Side-chain replacements in a nanobody modelled against Methanolobus peptidyl-tRNA hydrolase

A helical phenylalanine marks one side of the site considered here on peptidyl-tRNA hydrolase from Methanolobus, a patch of leucine and isoleucine side chains bordered by lysines. Every structure and binding outcome described below is a computational prediction, and none has been measured.

Target sequence: MKDMWEYKQVIVIPEDVEMSPGKLGVQVAHASITPILKNLNRFDEIKEWFDDGKQQKKVVLKIKNRSKLLNFRDKATDEGYICEVIRDAGRTEVEPGTITALGFFPMKSEDIDKLTKKLSLFS

Starting nanobody sequence: QVQLQESGGGLVEAGGSLRLSCLGSGLIDSKIADGWFRQAPGKEREFVASIVEALDLINYADSVKGRFTISRDNAKNTVYLQMSSLKPEDTAVYYCAGLYLDRGFVWGQGTQVTVSS

In silico complex, binder last:
Amino acid sequence: MKDMWEYKQVIVIPEDVEMSPGKLGVQVAHASITPILKNLNRFDEIKEWFDDGKQQKKVVLKIKNRSKLLNFRDKATDEGYICEVIRDAGRTEVEPGTITALGFFPMKSEDIDKLTKKLSLFS
Amino acid sequence: QVQLQESGGGLVEAGGSLRLSCLGSGLIDSKIADGWFRQAPGKEREFVASIVEALDLINYADSVKGRFTISRDNAKNTVYLQMSSLKPEDTAVYYCAGLYLDRGFVWGQGTQVTVSS
């Protein structure tokens, strides 16, 4: 049974960007850390997800394409969620500026599930 | 392994200045951010300032913006907090912190800053 009070971080990947496993791993890493580094004033919430025996739980979901990802980002920000769009720097197999991921600030599972419940796990 | 040590605290008159230092030691290659926090008597610890070198990103709490400056000297593995135009409400124990990918926040022991009116 899923713990609805457990803090988790959701990361959303667009399916229309082809990435090698290594590239995908790097983009997920960017999506994980960027919202944290931009929001260190929220250190209490970061600690609930990350500190002292916390597992920094992450869930990677998918969305059909980059256009739908940006629409999803707009919905999320309109509803008060903190998130960051990740763009590739151009040192890899995709074109510079390509949107590769959307990373959410970590929060209680019940809060993020309201937004993401219709998205599927990335597989 | 990672240890942070604050210094530079003390008693200062309102309007005065202090420079806090935070010396780090141990394994530091997983550090992704540096910060200063403070805790006044009877209050919760609060954010003061942060620096994220990889993003060229510096942030301040509204209460200190324009008066405090965070900086880092990589050669000395030291983070500074330059405090100016100090007010009695800045009185607190000041803590430096590092955020590390593999262990989260690591805190120093704290240094007392007391601003007299």
């Amino acid at each position: 049974m899923k713990d609805m009070w457990e803090y988790k971080q959701v990361i959303v990947i667009p399916e229309d960007v082809e990435m090698s496993p290594g590239k995908l791993g790097v983009q997920v890493a960017h999506a994980s850390i960027t919202p944290i580094l931009k929001n260190l004033n929220r250190f209490d919430e970061i600690k609930e997800w990350f500190d002292d025996g916390k597992q920094q739980k992450k869930v990677v979901l998918k969305i059909k394409n980059r256009s739908k990802l940006l629409n999803f980002r707009d919905k999320a920000t309109d509803e008060g969620y903190i998130c960051e769009v990740i763009r590739d720097a151009g040192r890899t197999e995709v074109e510079p500026g390509t949107i590769t991921a959307l990373g959410f600030f970590p929060m209680k599972s019940e809060d993020i599930d309201k937004l993401t419940k219709k998205l599927s796990l990335f597989s | 392994q990672v240890q942070l040590q604050e210094s530079g605290g003390g008693l200062v008159e309102a309007g005065g200045s202090l420079r806090l230092s935070c010396l780090g030691s141990g394994l530091i290659d997983s550090k992704i951010a540096d910060g200063w926090f403070r805790q006044a008597p009877g209050k919760e610890r609060e954010f003061v300032a942060s620096i994220v070198e990889a993003l060229d990103l510096i942030n301040y709490a509204d209460s200190v913006k324009g008066r405090f400056t965070i900086s880092r000297d990589n050669a000395k593995n030291t983070v500074y907090l330059q405090m100016s135009s100090l007010k009695p409400e800045d009185t607190a124990v000041y803590y430096c912190a590092g955020l590390y990918l593999d262990r989260g926040f690591v805190w120093g022991q704290g240094t007392q800053v007391t601003v007299s009116s």

Numbering runs sequentially along each chain and follows no antibody scheme. In the starting model, the nanobody's CDR1 and CDR2 gather around target Leu37, its framework meets target Leu40, Asn41 and Phe43, and its CDR3 lies between target Phe43 and Phe50. All replacements are in the nanobody. Each mutant is made from and compared with the baseline, the best design so far, which is initially the starting sequence.

The Leu99→Tyr mutant is predicted to bind much more weakly than the baseline. Leu99, in CDR3, rests against target Phe50, whereas the tyrosine mutant has no reliable placement on the target. A rigid ring with a hydroxyl may be hard to accommodate in this sequence, although the contacts do not establish a cause.

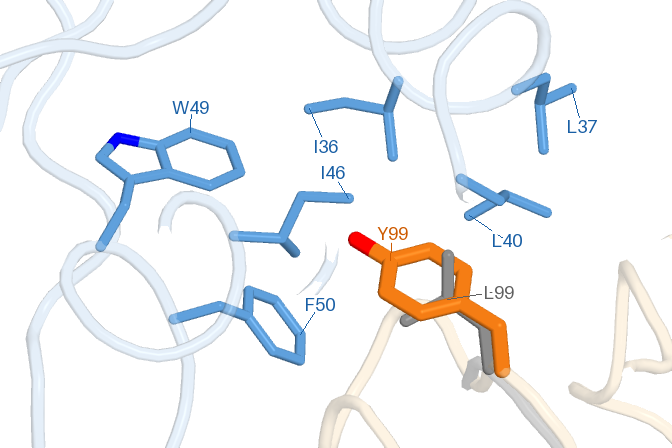
Leu99→Tyr near target Leu40, Ile46 and Phe50, with the old side chain gray, the new one orange and target residues blue. Here and below, any dashes link polar atoms that lie close in one sampled model; the description keeps to bonds found in a majority of the models.

The Gly104→Ser mutant binds less well in the prediction. This CDR3 glycine only grazes target Phe50 and Asp51, yet with serine the binding orientation becomes uncertain. Glycine permits backbone angles that other residues disfavor, and the loop may depend on that freedom.

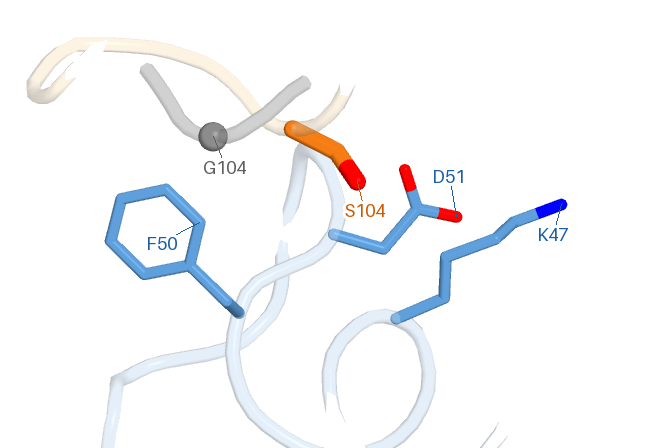
Gly104→Ser beside target Lys47, Phe50 and Asp51.

For Leu101→Lys, the computed comparison with the baseline comes out worse. The CDR3 leucine lightly touches target Phe50 and Gln56, and the mutant yields no dependable complex. A charged side chain may suit this partly nonpolar edge poorly, but such faint contacts explain little.

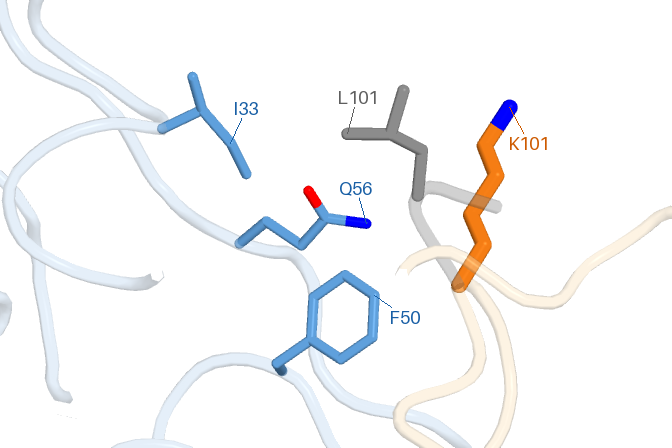
Leu101→Lys with target Ile33, Phe50 and Gln56.

If the nanobody acquires Ile32→Ser/Leu55→Ile/Tyr100→Lys/Arg103→Met, the complex is expected to be far less stable. In the baseline, Ile32 of CDR1 lies against target Ile33 and Leu37, and Leu55 of CDR2 also meets Leu37, while Tyr100 and Arg103 of CDR3 skim target Phe50 and Asp51, respectively. The mutant cannot be placed with confidence. Serine removes hydrophobic surface at position 32, a plausible cost that cannot be separated from the other replacements.

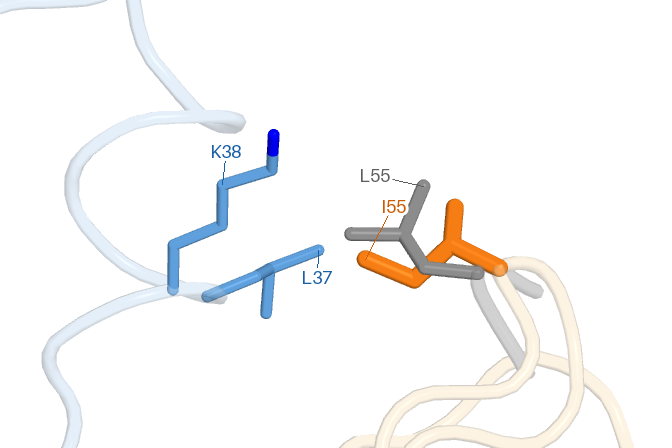
Leu55→Ile near target Leu37 and Lys38, with the mutant superposed on the baseline pose.

Modelling Ser50→Lys/Val52→Leu/Gly104→Asn/Phe105→Gly suggests severely impaired binding. In CDR2, Ser50 sits against target Leu40 and Val52 against target Leu37. In CDR3, Phe105 contacts target Phe43, Ile46 and Lys47, and its backbone forms a hydrogen bond with target Asp51. The mutant, which has no settled orientation, loses this ring, puts a charge beside a leucine and gives up the flexible Gly104. Any of these could contribute.

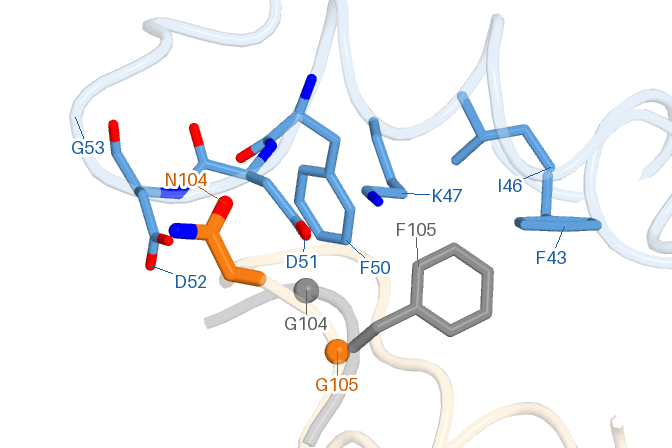
Gly104→Asn/Phe105→Gly near target Phe43, Ile46, Lys47 and Asp51, superposed on the baseline pose.

With Phe105→Tyr, predicted binding deteriorates sharply. The ring is retained and only a hydroxyl is added, yet the packing against target Phe43, Ile46 and Lys47 gives way to an unresolved arrangement. This hydrophobic recess may offer the hydroxyl neither room nor a hydrogen-bonding partner.

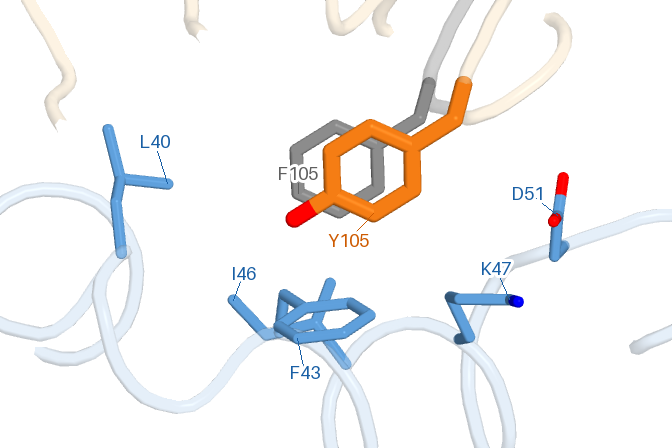
Phe105→Tyr among target Leu40, Phe43, Ile46 and Lys47.

The Val52→Ile/Tyr100→Arg/Leu101→His/Gly104→Leu mutant has far weaker computed binding than the baseline. Isoleucine enlarges the valine that meets target Leu37, and the other replacements alter the CDR3 stretch that brushes target Phe50. No trustworthy pose emerges. Losing Gly104 is already unfavorable in the serine mutant, so the result says little about isoleucine at position 52.

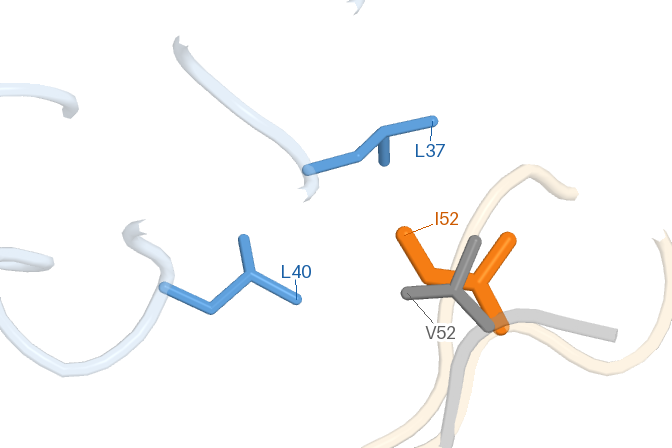
Val52→Ile beside target Leu37 and Leu40, superposed on the baseline pose.

The Ile32→Tyr/Ala33→Trp/Leu57→Tyr/Gly104→Leu mutant is modelled as a much poorer binder, with no well-defined position on the target. In the baseline, Ile32 and the CDR2 residue Leu57 both meet target Leu37, Leu57 also reaches target Lys38, and Ala33 of CDR1 just touches target Leu37 and Leu40. Bulky aromatics may crowd this surface, although Gly104 is again lost at the same time.

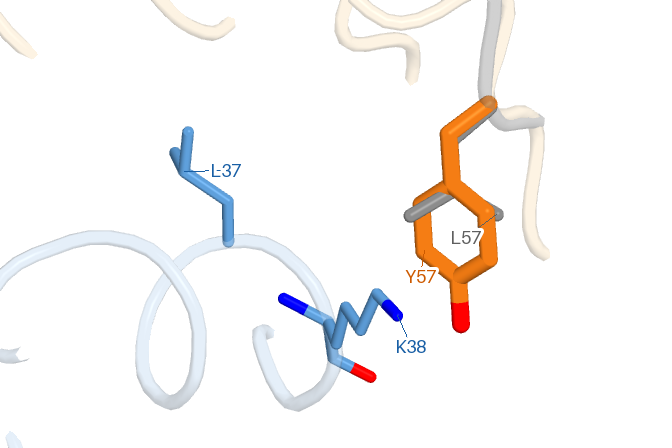
Leu57→Tyr near target Leu37 and Lys38, superposed on the baseline pose.

For Ser50→Phe/Leu55→His/Tyr100→Phe/Arg103→Leu, the prediction is far worse than for the baseline, and the docking is indeterminate. A large ring replaces the small serine against target Leu40, and a polar histidine replaces the leucine against target Leu37. These seem likelier causes than the peripheral changes at positions 100 and 103, but none is isolated.

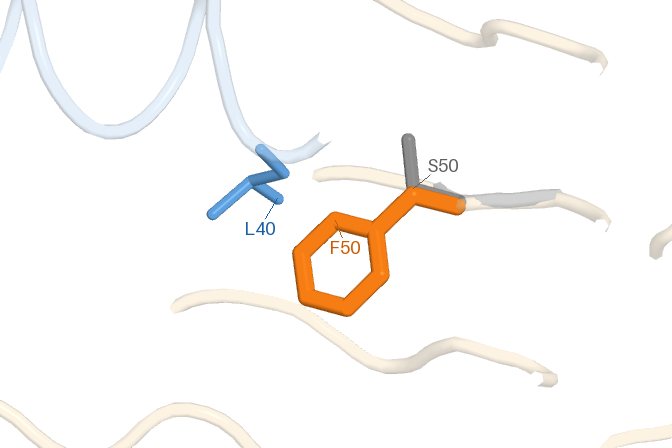
Ser50→Phe beside target Leu40, superposed on the baseline pose.

Given Arg103→Tyr, the complex is expected to be less stable. Arg103 makes only marginal contact with target Asp51, and the tyrosine mutant lacks a credible pose. The positive charge may help near this acidic part of the target, though the contacts alone do not account for the loss.

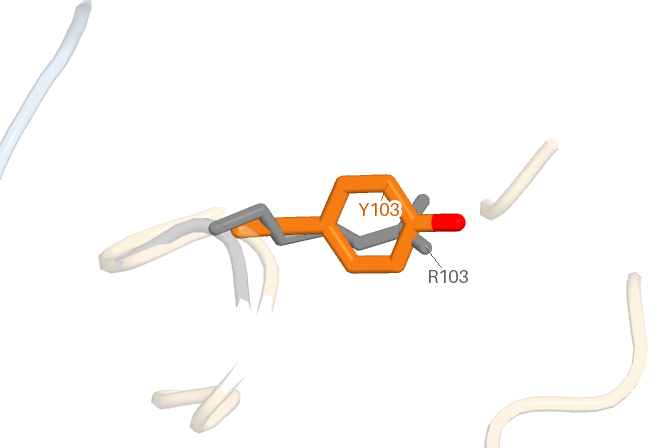
Arg103→Tyr superposed on the baseline pose, with no target residue close enough to be drawn.

Gly104→Tyr appears in the model to impair binding. Target Phe50 is close by, but the mutant gives no reliable structure in which to judge ring stacking. Since small serine and large tyrosine both fare worse than glycine, the loop may tolerate any side chain poorly here.

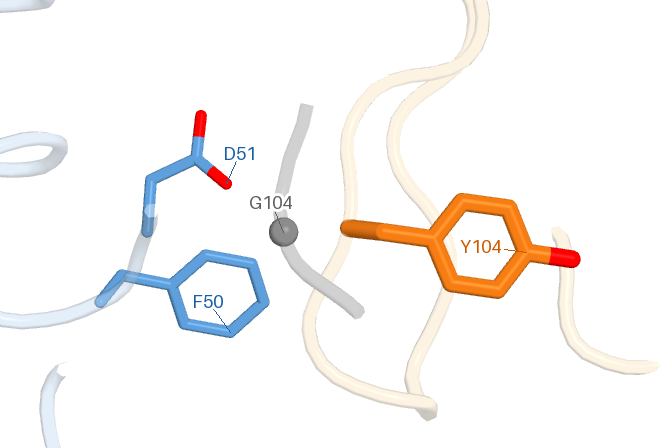
Gly104→Tyr next to target Phe50 and Asp51.

With Val52→Tyr/Leu99→Met/Gly104→His/Phe105→Arg, computed binding falls steeply and the orientation is left unresolved. The replacements alter the contacts of Val52 with target Leu37 and Leu99 with target Phe50, and remove Gly104. Arginine also brings a positive charge to the place where Phe105 meets target Phe43, Ile46 and Lys47. That looks like a poor chemical match, but its share of the loss is unknown.

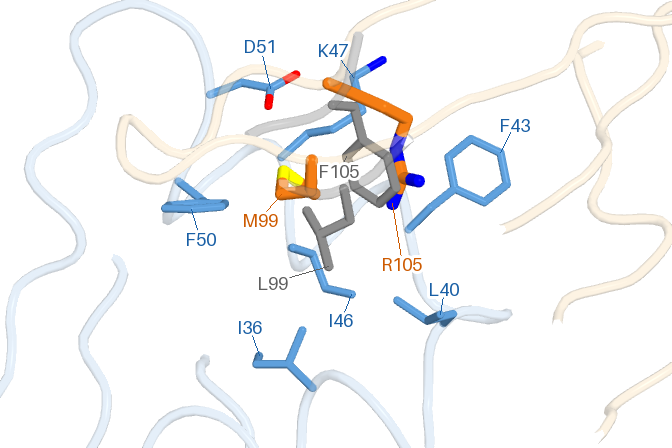
Leu99→Met/Phe105→Arg near target Phe43, Ile46, Lys47 and Phe50, superposed on the baseline pose.

The Ile32→Val/Ser50→Ala/Leu101→Phe/Gly104→Val mutant is predicted to bind more weakly than the baseline, and its placement is uncertain. It trims the side chains facing target Ile33, Leu37 and Leu40 while adding bulk near target Phe50. Every incoming residue is nonpolar, which suggests that hydrophobicity alone is insufficient, although the loss of Gly104 could itself explain the result.

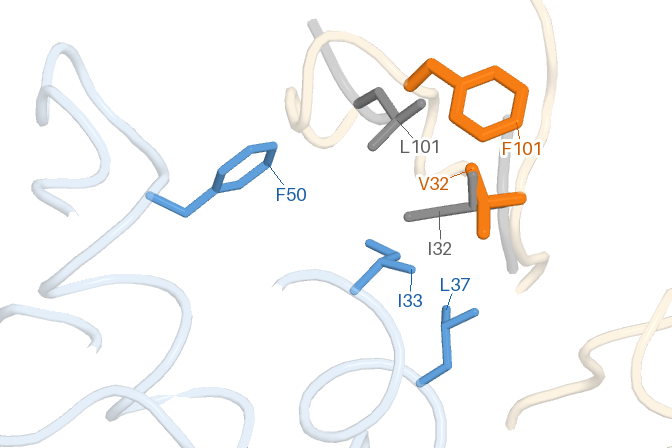
Ile32→Val/Leu101→Phe with target Ile33, Leu37 and Phe50.

The Ile32→Leu mutant binds better in the prediction and becomes the baseline. Isoleucine contacts target Ile33 and Leu37, whereas leucine in this model contacts only Ile33, so added contact does not explain the gain. Moving the branch point away from the backbone may let CDR1 settle more comfortably against the helix.

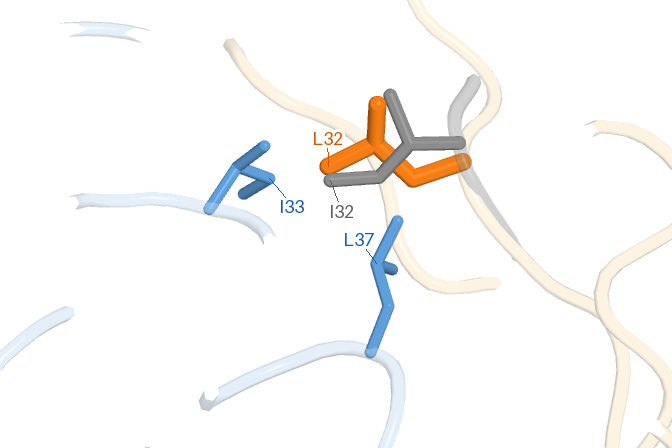
Ile32→Leu beside target Ile33 and Leu37.

For Leu99→Tyr, now combined with Leu32, the computed comparison comes out better, and the replacement is carried forward. Where leucine rests on target Phe50, tyrosine reaches target Ile36, Leu40 and Ile46, and nanobody Phe105 gains contact with target Leu40. The ring appears to fill the hydrophobic space between the helices. The same replacement is strongly unfavorable alongside Ile32, so its predicted value depends on position 32, perhaps through the way the two loops seat together.

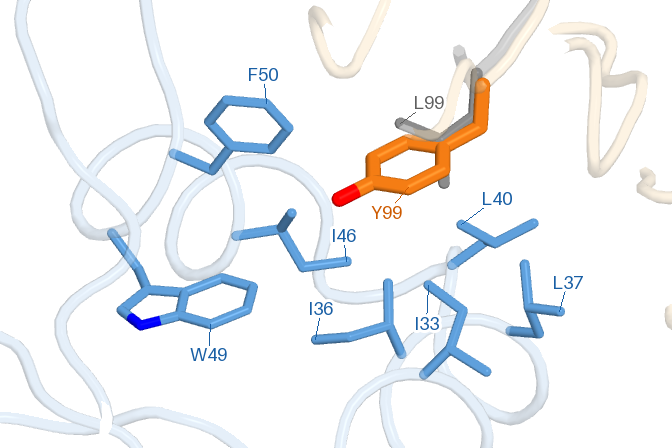
Leu99→Tyr in the Leu32 background, among target Ile36, Leu40, Ile46 and Phe50.

If the nanobody acquires Ile28→Thr/Asp29→Ser/Tyr100→Phe/Arg103→Lys, the complex is expected to be more stable, and the whole set joins the baseline. CDR1 positions 28 and 29 make no persistent target contact before or after, while positions 100 and 103 continue to skim target Phe50. The contacts therefore leave the gain unexplained. An effect on loop conformation is possible, but no single replacement can be credited.

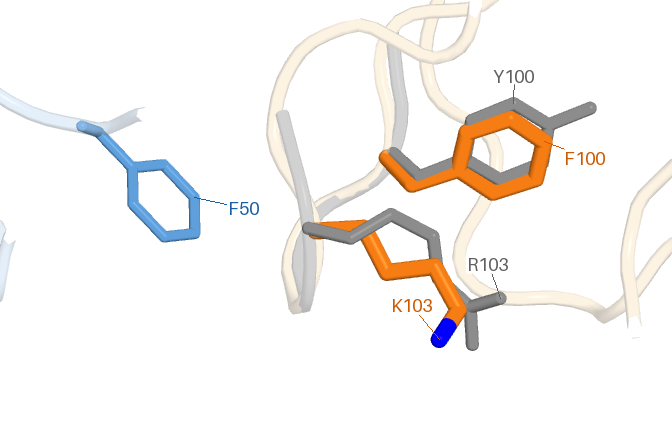
Tyr100→Phe/Arg103→Lys near target Phe50.

Modelling Phe105→Gly indicates greatly impaired binding. In the current baseline the ring lies against target Leu40, Phe43, Ile46 and Lys47, and without it no convincing complex forms. Together with the tyrosine result, this suggests that the recess needs to be filled by a wholly nonpolar side chain.

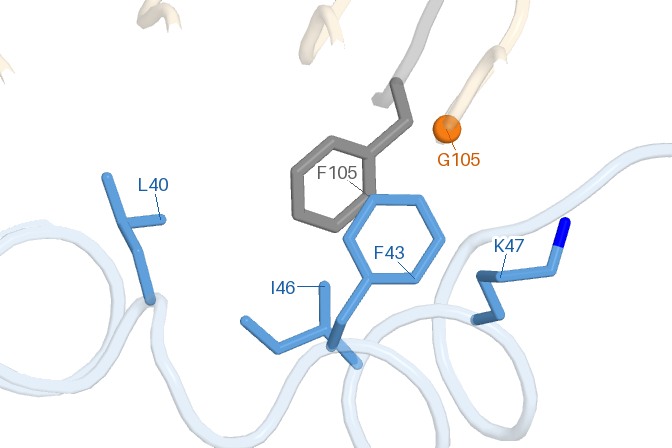
Phe105→Gly with target Leu40, Phe43, Ile46 and Lys47.

With Leu32→Tyr/Tyr99→Phe/Phe100→Tyr/Gly104→Ala, predicted binding deteriorates greatly. Tyr32 contacts target Ile33 and Leu37, as Leu32 does in the current baseline, and position 100 still grazes target Phe50. Phe99 keeps the contacts of tyrosine and adds target Ile33, Leu37 and Phe50, while Ala104 presses against Phe50. Elsewhere, however, nanobody Phe47 loses target Phe43 and nanobody Ser50 loses target Leu40. The extra loop contacts may come at the cost of seating the rest of the nanobody, though the responsible replacement is not identified.

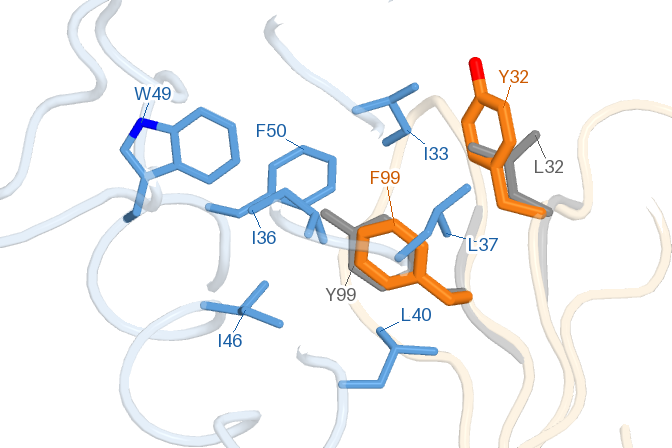
Leu32→Tyr/Tyr99→Phe near target Ile33, Ile36, Leu37, Leu40 and Phe50.

The Ser50→Leu mutant has much weaker predicted binding than the baseline and no dependable pose. Serine already sits against target Leu40, so a leucine, although chemically compatible, may simply not fit. The mutants carrying lysine or phenylalanine here are consistent with limited space, but the one carrying small alanine also fares worse, and all of those include other replacements.

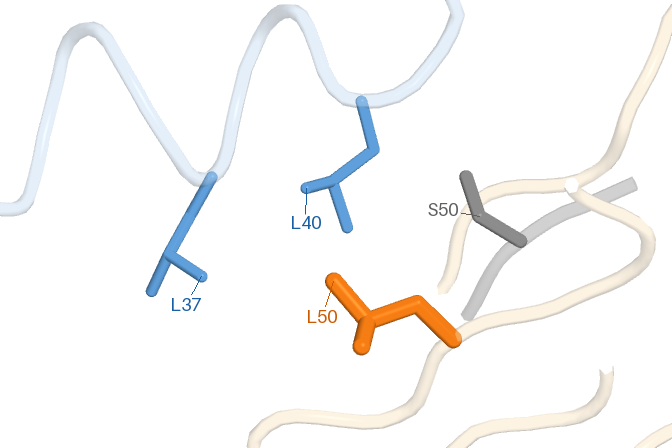
Ser50→Leu beside target Leu37 and Leu40.

The best design overall carries Ile28→Thr/Asp29→Ser/Ile32→Leu/Leu99→Tyr/Tyr100→Phe/Arg103→Lys. It is predicted to bind far better than the starting nanobody, with moderate confidence in the modelled interface.

Final nanobody sequence: QVQLQESGGGLVEAGGSLRLSCLGSGLTSSKLADGWFRQAPGKEREFVASIVEALDLINYADSVKGRFTISRDNAKNTVYLQMSSLKPEDTAVYYCAGYFLDKGFVWGQGTQVTVSS

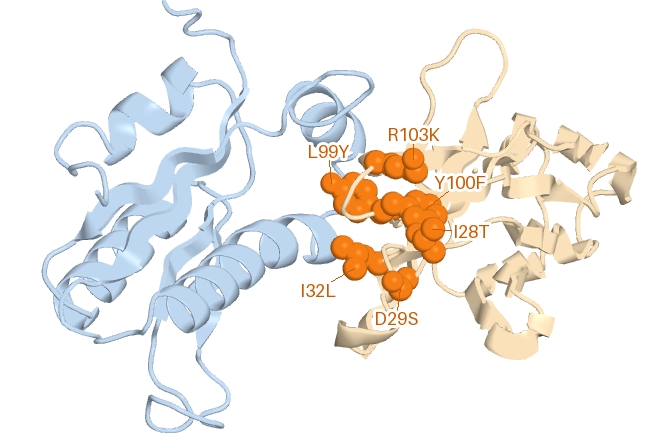
The final complex, with the target pale blue, the nanobody pale orange and side chains that differ from the start as orange spheres.

For this target, the predictions favor closely fitted hydrophobic packing. Nanobody Phe105 occupies the recess formed by target Leu40, Phe43, Ile46 and Lys47. Nanobody Tyr99 reaches target Ile36, Leu40 and Ile46, and is favored when paired with Leu32, which meets target Ile33 and Leu37. In CDR2, the small Ser50 lies against target Leu40, and the aliphatic Val52, Leu55 and Leu57 cover target Leu37 and Lys38, although these last three are never varied alone. Framework residues Phe37, Arg45, Phe47 and Trp107 surround target Phe43, and Phe47 also meets target Leu40 and Asn41.

At the edge of the interface, the predictions favor glycine at nanobody position 104, leucine over lysine at 101, and possibly a basic residue at 103. They disfavor removing the ring at 105 or adding a hydroxyl to it, enlarging position 50, and gaining loop contacts at the expense of the packing on target Leu40 and Phe43.